Student: The target is a DUF551 domain-containing protein from Rhizobium, with this sequence: MELKWQTISDRSKVKDGRQIIIGAQDEAGFHYNVVFYHQPLEVWYGGPGIKVRDEDIERWAEIPAPE

The starting design is an antibody Fv: VH: EVQLEQSGAELMKPGASVKISCKATGYIFDDDFLEWIKQRPGHSLEWIGEILTYLGLIYYNEKVKGKVTFTADASSNTAYMQLSSLTSEDSAVYYCARSYTGIIYWGQGTTLTVSS VL: DIELTQSPATLSVTPGDSVSLSCRASQSSFGNRHWYQQKSHESPRLLIKYVSTLASGIPSRFSGSGSGTDFTLSINSVETEDFGVYFCQQSAGTTITFGGGTKLDIK

The two are predicted to dock like this:
Amino acid sequence: MELKWQTISDRSKVKDGRQIIIGAQDEAGFHYNVVFYHQPLEVWYGGPGIKVRDEDIERWAEIPAPE
Amino acid sequence: EVQLEQSGAELMKPGASVKISCKATGYIFDDDFLEWIKQRPGHSLEWIGEILTYLGLIYYNEKVKGKVTFTADASSNTAYMQLSSLTSEDSAVYYCARSYTGIIYWGQGTTLTVSS
Amino acid sequence: DIELTQSPATLSVTPGDSVSLSCRASQSSFGNRHWYQQKSHESPRLLIKYVSTLASGIPSRFSGSGSGTDFTLSINSVETEDFGVYFCQQSAGTTITFGGGTKLDIK
Repeated sequence: MELKWQTISDRSKVKDGRQIIIGAQDEAGFHYNVVFYHQPLEVWYGGPGIKVRDEDIERWAEIPAPE
Repeated sequence: EVQLEQSGAELMKPGASVKISCKATGYIFDDDFLEWIKQRPGHSLEWIGEILTYLGLIYYNEKVKGKVTFTADASSNTAYMQLSSLTSEDSAVYYCARSYTGIIYWGQGTTLTVSS
Repeated sequence: DIELTQSPATLSVTPGDSVSLSCRASQSSFGNRHWYQQKSHESPRLLIKYVSTLASGIPSRFSGSGSGTDFTLSINSVETEDFGVYFCQQSAGTTITFGGGTKLDIK
């Protein structure tokens, strides 16, 4: 089982409260965050320090079921 | 117009507890990100934690775990921060603030002085 | 946790000067990089959100830029109301971190 990373910007199907994984690359390496779409304020929320606008997501993956 | 009105200044003795309130006007809490922030005189801003006002999700800075308790009362549109076991290191201005795309609306601050 | 280093600690200028304030983060994040102004005896005020977007009601003489771990707040032609302390903010994980501040003083 492996993550299927996407760069497609249309995430409308996953803005239903489910968790997704977002990823970004920088000089320190690749970083992952588990987030859900907080509809009232229109941000992906993963905690106080993880509030990401939809347009700022570089890549994302759906979370596969265990198996 | 959105405003956050905080309770007034407090003078407390070491070992006591205090509860600071933050009342929203101009809107009703609707699962906002509410931040609590500490600033000692001459120091930078220190983040205390966040509450999601409707879902009730709470995050505390690890440094204040066990000292701070957040609550919110939707019927009065008011959030609270309680500080326990006060010491002189708790003397500071405390802000509540609404965040979204940055911390947009700041309360006026509540000055807490802890002295023997 | 992210560490933010702001420089310089104090910057003395004459009104009309243009200035740049620096903030360096120990690691990058997803664009949650903001700047705040705090005048004496006032609450902080949001100036720049998401690196370069002006907050509502902020004059266009303020601008933000940067990428990776290095961020800059620029003020073109400083005015007397601009004196105060400027804080950067960045976050990762479940915490929010502020820089130590840069004081903008009149020369």

How does it sit on the target?

Tutor: Each chain is numbered sequentially; residues marked heavy or light are the antibody's, and all others are the target's. Heavy F33 lies against H38, L41, V43, Y45 and K51, while heavy E35 and heavy E50 form salt bridges with K51. Light CDR3 meets the loop carrying P48 and G49, and light F30 rests on the strand from I22 to A24. All these structures and binding effects are predictions, so they may be mistaken.

Student: Call the best design so far the template. What does the replacement light S91G do?

Tutor: It outperforms the start in silico by a wide margin and becomes the template. The serine in light CDR3 presses against G49, whereas glycine only grazes it, and light F30 gains contact with H31. Removing the side chain probably gives the target loop room to settle.

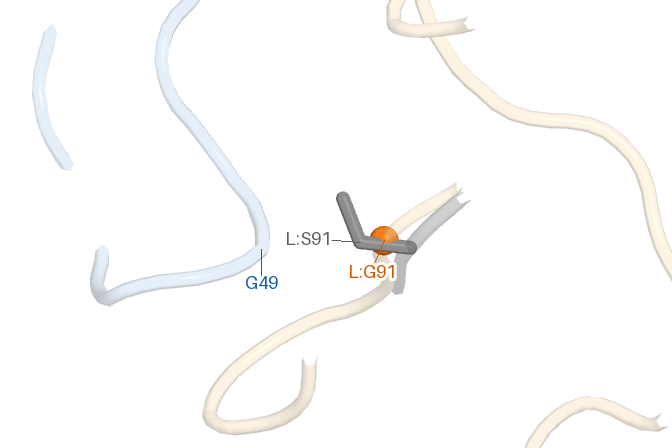
Light S91G beside G49, with the old side chain gray, the new one orange and target residues blue. In every panel, a dashed line is a polar contact in that particular model; a bond that most other predictions lack is treated as absent in the text.

Student: What about heavy Y100K/light G93E?

Tutor: Predicted binding is about the same, so the template stays. In heavy CDR3, lysine leans on L41 as tyrosine does. Light G93's backbone hydrogen bond with G49 passes to light A92, and the glutamate only brushes the target, which looks like an even exchange.

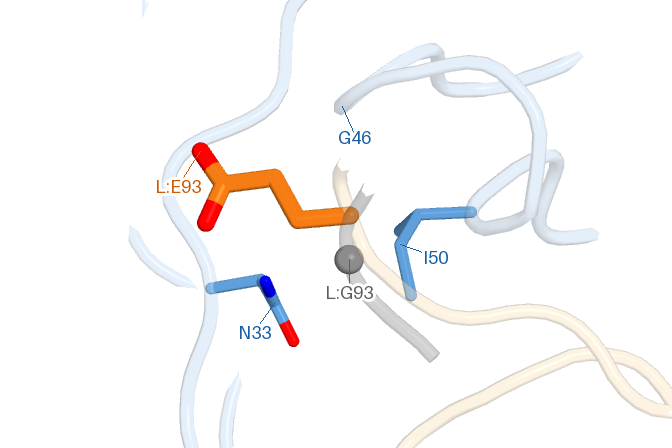
Light G93E with the target's N33, G46 and I50.

Student: And light S29G/T53E?

Tutor: This design is predicted to bind more tightly, and both replacements enter the template. In light CDR2, a hydrogen bond to R53 becomes a salt bridge. Light position 29 makes little contact either way, but heavy T101 now reaches R53 and light N32 gains a backbone hydrogen bond with G49. Charge pairing is a plausible cause, even with positive light K49 now near R53, though neither replacement is tested alone.

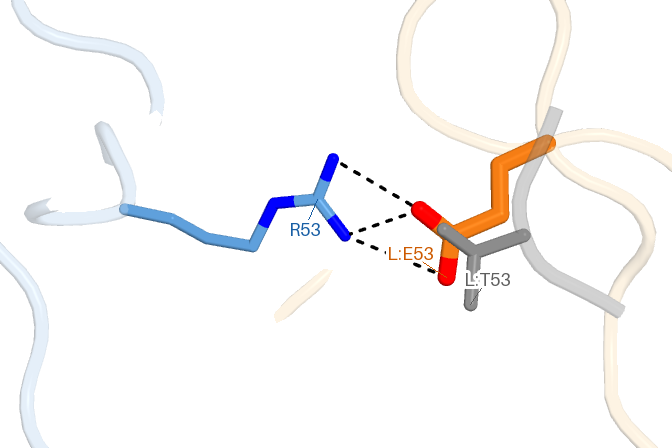
Light T53E next to the target's R53.

Student: How does light F30W/T95P fare?

Tutor: It scores far below the template and is dropped. Tryptophan keeps I22 through A24 and adds V52, but gives up phenylalanine's contacts with H31, Y32, N33 and I50. Proline loses threonine's faint touch on G49, and light N32 loses its backbone bond there. The larger ring may fit poorly, or proline may distort light CDR3.

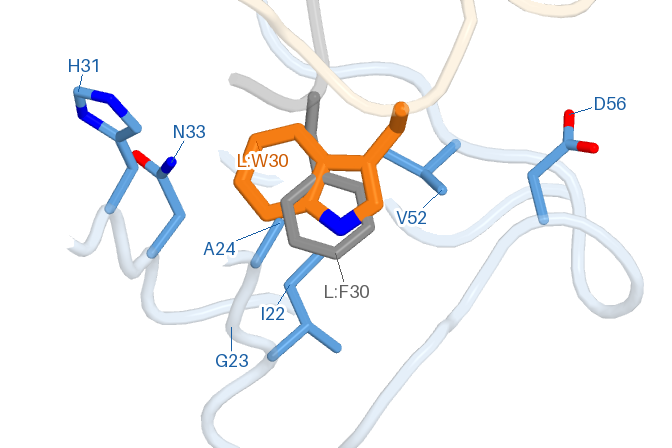
Light F30W near I22, A24, H31, N33 and V52, with the old binder laid onto the new pose.

Student: What happens with heavy L52I?

Tutor: The modelled interaction hardly changes, and the template stands. Leucine in this heavy CDR2 position touches H38, while isoleucine touches Y45, apparently trading one ring contact for a comparable one.

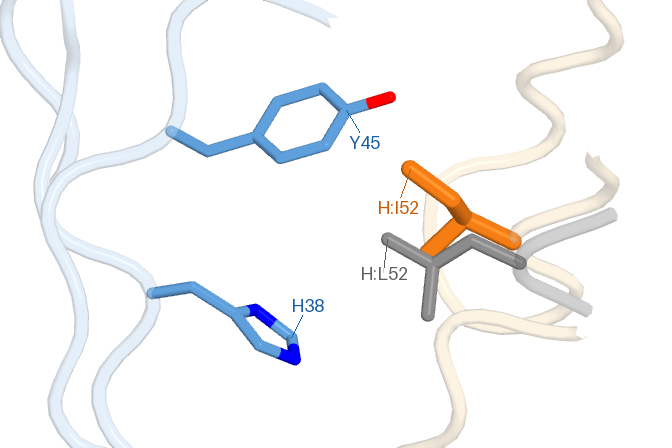
Heavy L52I with the target's H38 and Y45.

Student: And light G91R?

Tutor: It is expected to be a much weaker binder and is not kept. Glycine sits just within reach of G49, but the arginine design cannot be placed reliably, so its contacts are unknown. Since glycine also beats serine here, crowding is a reasonable inference.

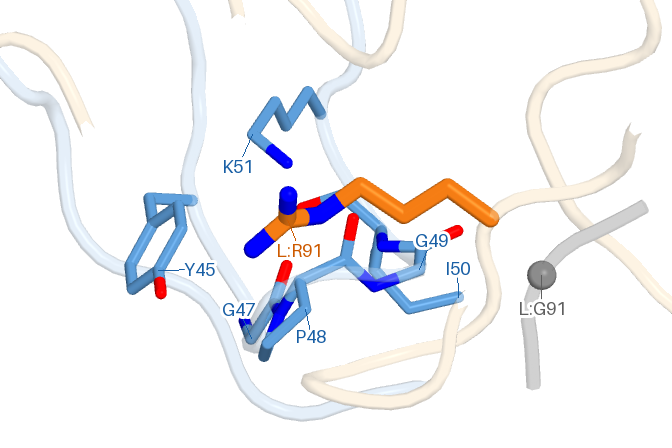
Light G91R laid onto the earlier design's pose, near Y45 and G47 through K51.

Student: What comes of heavy D31F/F33M/Y59Q with light G91S?

Tutor: That design underperforms heavily in silico and is set aside. Heavy F31 loses the backbone bond to H38 and the contact with P40. Heavy Q59 keeps P48 but loses Y45, while heavy M33 retains phenylalanine's partners. Light S91 presses on G49 again, and light F30 loses Y32, N33 and I50. The returning serine is a suspect, but any of the others could contribute.

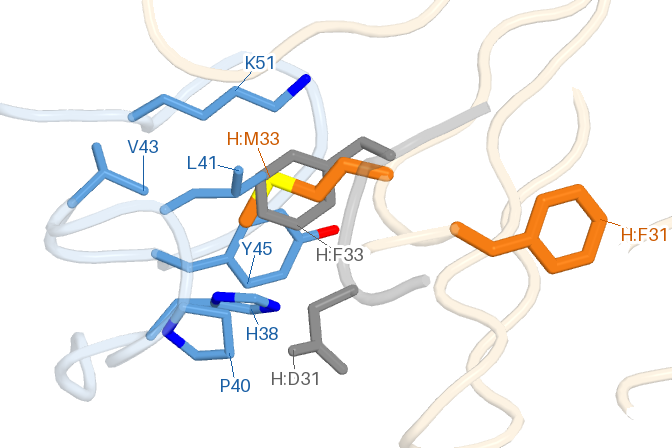
Heavy D31F/F33M with H38, P40, L41, V43, Y45 and K51.

Student: How about light G31N/G93E?

Tutor: It scores about level with the template, which stays. In light CDR1, asparagine adds a hydrogen bond to D56 that glycine lacks, and the G49 backbone bond again shifts to light A92. However, light F30 loses I50 and light N32 stops packing against K51, perhaps cancelling the gain.

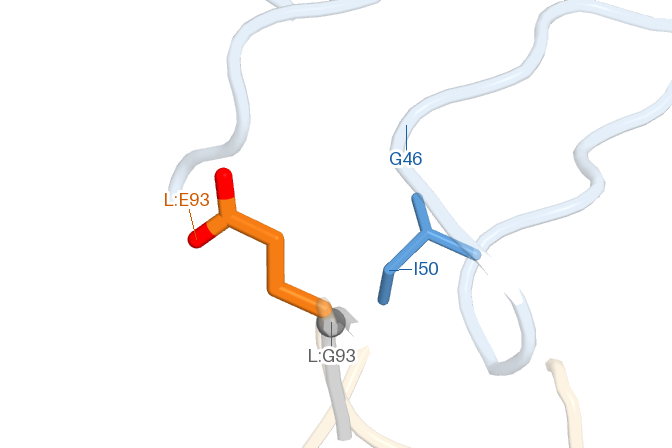
Light G93E beside the target's G46 and I50.

Student: What if heavy L52I/Y100K come together?

Tutor: Expected binding is essentially unchanged, so the pair is not adopted. Isoleucine again swaps H38 for Y45, with heavy L55 now covering H38. Lysine keeps the L41 contact, probably because its hydrocarbon stem can stand in for the tyrosine ring.

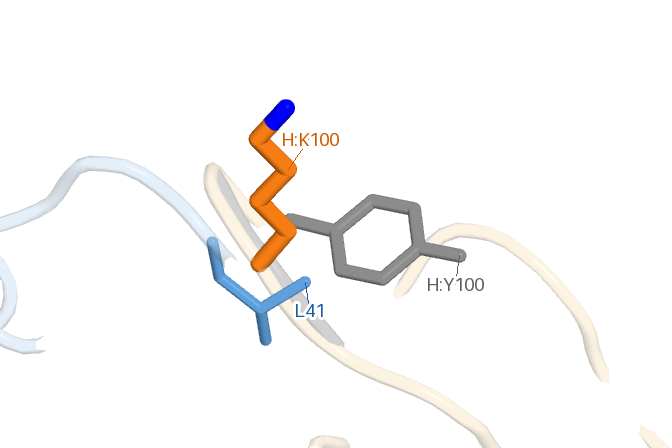
Heavy Y100K next to the target's L41.

Student: And heavy Y59F/S99R?

Tutor: The modelled interaction gets much weaker, and the template holds. Heavy Y59 normally lies against Y45 and P48, and heavy S99 skims L41 and K51. No trustworthy arrangement emerges for the variant, so contacts cannot explain the result. Arginine might crowd or repel K51, but the missing tyrosine hydroxyl could also matter.

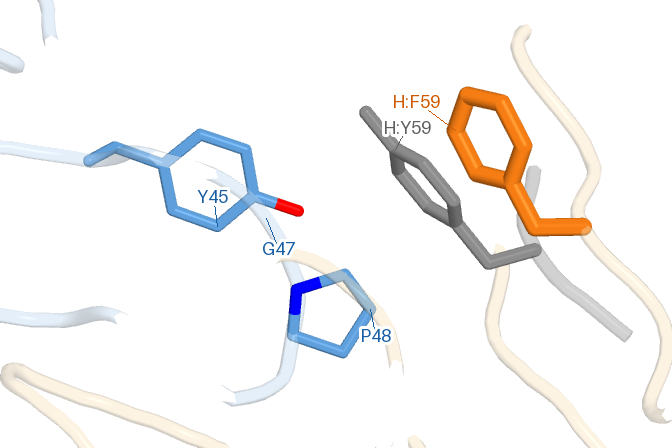
Heavy Y59F laid onto the earlier design's pose, with Y45, G47 and P48.

Student: What does heavy T101N/light G91R give?

Tutor: It is predicted to bind far more weakly and is discarded. Heavy T101 rests against R53 in the template, but this design's placement is too uncertain to show what asparagine does. Light G91R causes a large drop by itself, so the asparagine cannot be judged.

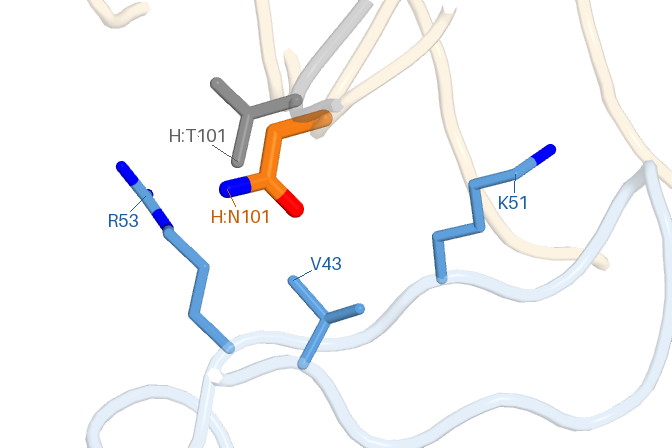
Heavy T101N laid onto the earlier design's pose, with V43, K51 and R53.

Student: How does heavy F33Q/light G91S compare?

Tutor: It scores well below the template, a large loss, so neither is kept. Glutamine hydrogen-bonds to K51 and still touches L41, but gives up H38, V43 and Y45. Serine again meets G49, and light F30 loses H31 and Y32. Lost aromatic packing and renewed crowding may both contribute.

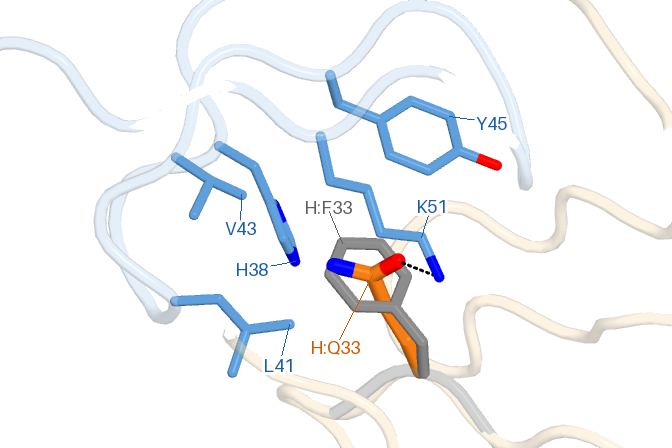
Heavy F33Q among H38, L41, V43, Y45 and K51.

Student: And heavy F33W/light Y50W?

Tutor: This design underperforms in silico, leaving the template in place. Heavy W33 reaches the same residues as phenylalanine. Light W50 lies against K51 and R53 but lacks tyrosine's hydrogen bond to the K51 backbone. Heavy T101 also loses R53, and light F30 loses Y32 and N33, suggesting that the extra bulk disturbs the fit.

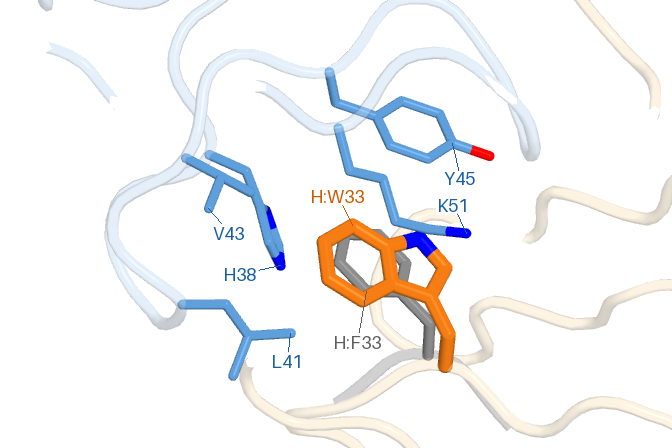
Heavy F33W among H38, L41, V43, Y45 and K51.

Student: What about heavy E35Q/light S28A?

Tutor: It is expected to be a weaker binder and is not carried forward. Neutral glutamine gives up the salt bridge and scarcely reaches K51. Alanine touches D26 but cannot make serine's hydrogen bond to H31. Light N32 also loses its bond to the K51 backbone. Any of these polar losses could be responsible.

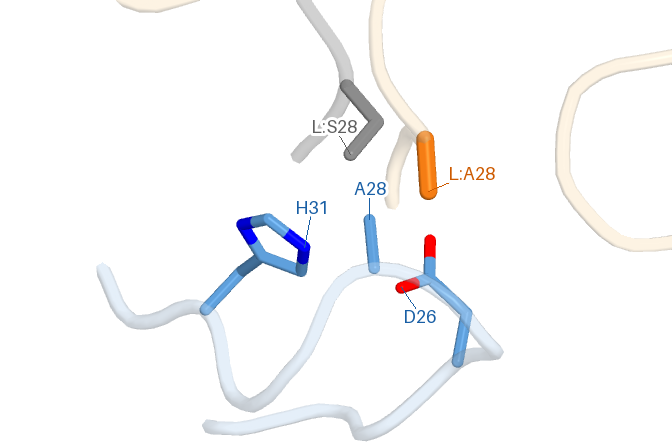
Light S28A with the target's D26, A28 and H31.

Student: How does heavy D30T/L52I/Y100K with light G93E do?

Tutor: The modelled interaction gets stronger, and this becomes the template. Light E93 now hydrogen-bonds to N33 and lies against I50, while light A92 takes over the G49 backbone bond. Heavy I52 meets Y45, heavy L55 covers H38, and heavy K100 keeps L41. Heavy position 30 has no lasting contact before or after. The other three replacements are neutral in smaller combinations, so the credit belongs to the set.

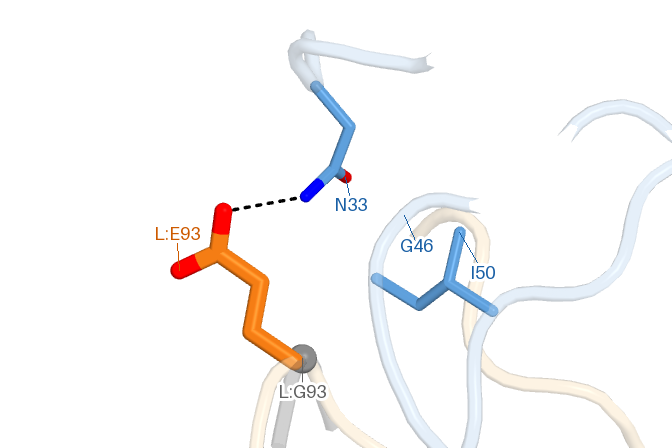
Light G93E alongside N33, G46 and I50.

Student: And heavy D32G?

Tutor: It is predicted to bind more weakly, so the aspartate stays. Either residue only grazes L41, yet heavy L55 loses H38 and heavy Y59 loses Y45. The effect seems indirect: glycine may loosen heavy CDR1 and shift the neighbouring loop.

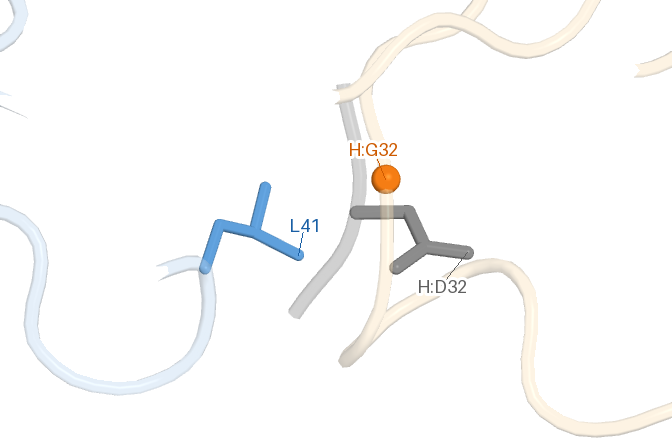
Heavy D32G near the target's L41.

Student: Which design comes out best overall?

Tutor: The one carrying heavy D30T/L52I/Y100K and light S29G/T53E/S91G/G93E. It scores far above the start, and its interface is predicted with confidence. Its sequence is: VH: EVQLEQSGAELMKPGASVKISCKATGYIFTDDFLEWIKQRPGHSLEWIGEIITYLGLIYYNEKVKGKVTFTADASSNTAYMQLSSLTSEDSAVYYCARSKTGIIYWGQGTTLTVSS VL: DIELTQSPATLSVTPGDSVSLSCRASQSGFGNRHWYQQKSHESPRLLIKYVSELASGIPSRFSGSGSGTDFTLSINSVETEDFGVYFCQQGAETTITFGGGTKLDIK

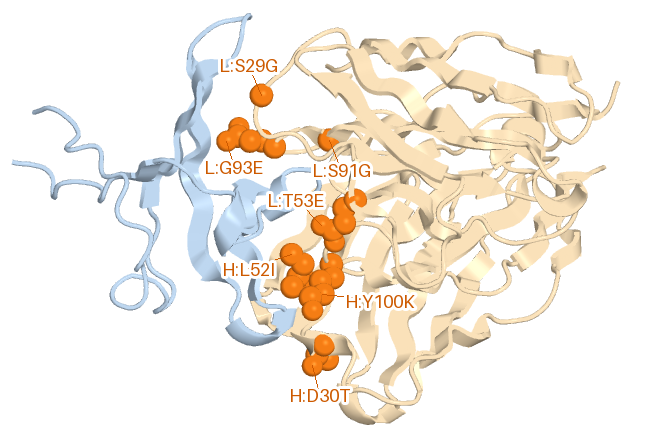
The whole final complex, with the target pale blue, the binder pale orange and side chains that differ from the start as orange spheres.

Student: So what does this target want from a binder?

Tutor: The predictions favor acids facing its positive residues: heavy E35 and heavy E50 at K51, and light E53 at R53. They favor phenylalanine at heavy 33 and light 30 to cover its two broad patches, with hydrogen bonds from light S28, light N32 and light Y50. The clearest preference is glycine at light 91, which seems to leave room for the G49 loop. Heavy 52 accepts leucine or isoleucine, and heavy 100 tyrosine or lysine.

They argue against serine or arginine at light 91 and glycine at heavy 32. Less certainly, because those replacements come in groups, they also disfavor enlarging the contact rings to tryptophan, removing the ring at heavy 33, neutralizing heavy E35 or placing arginine beside K51.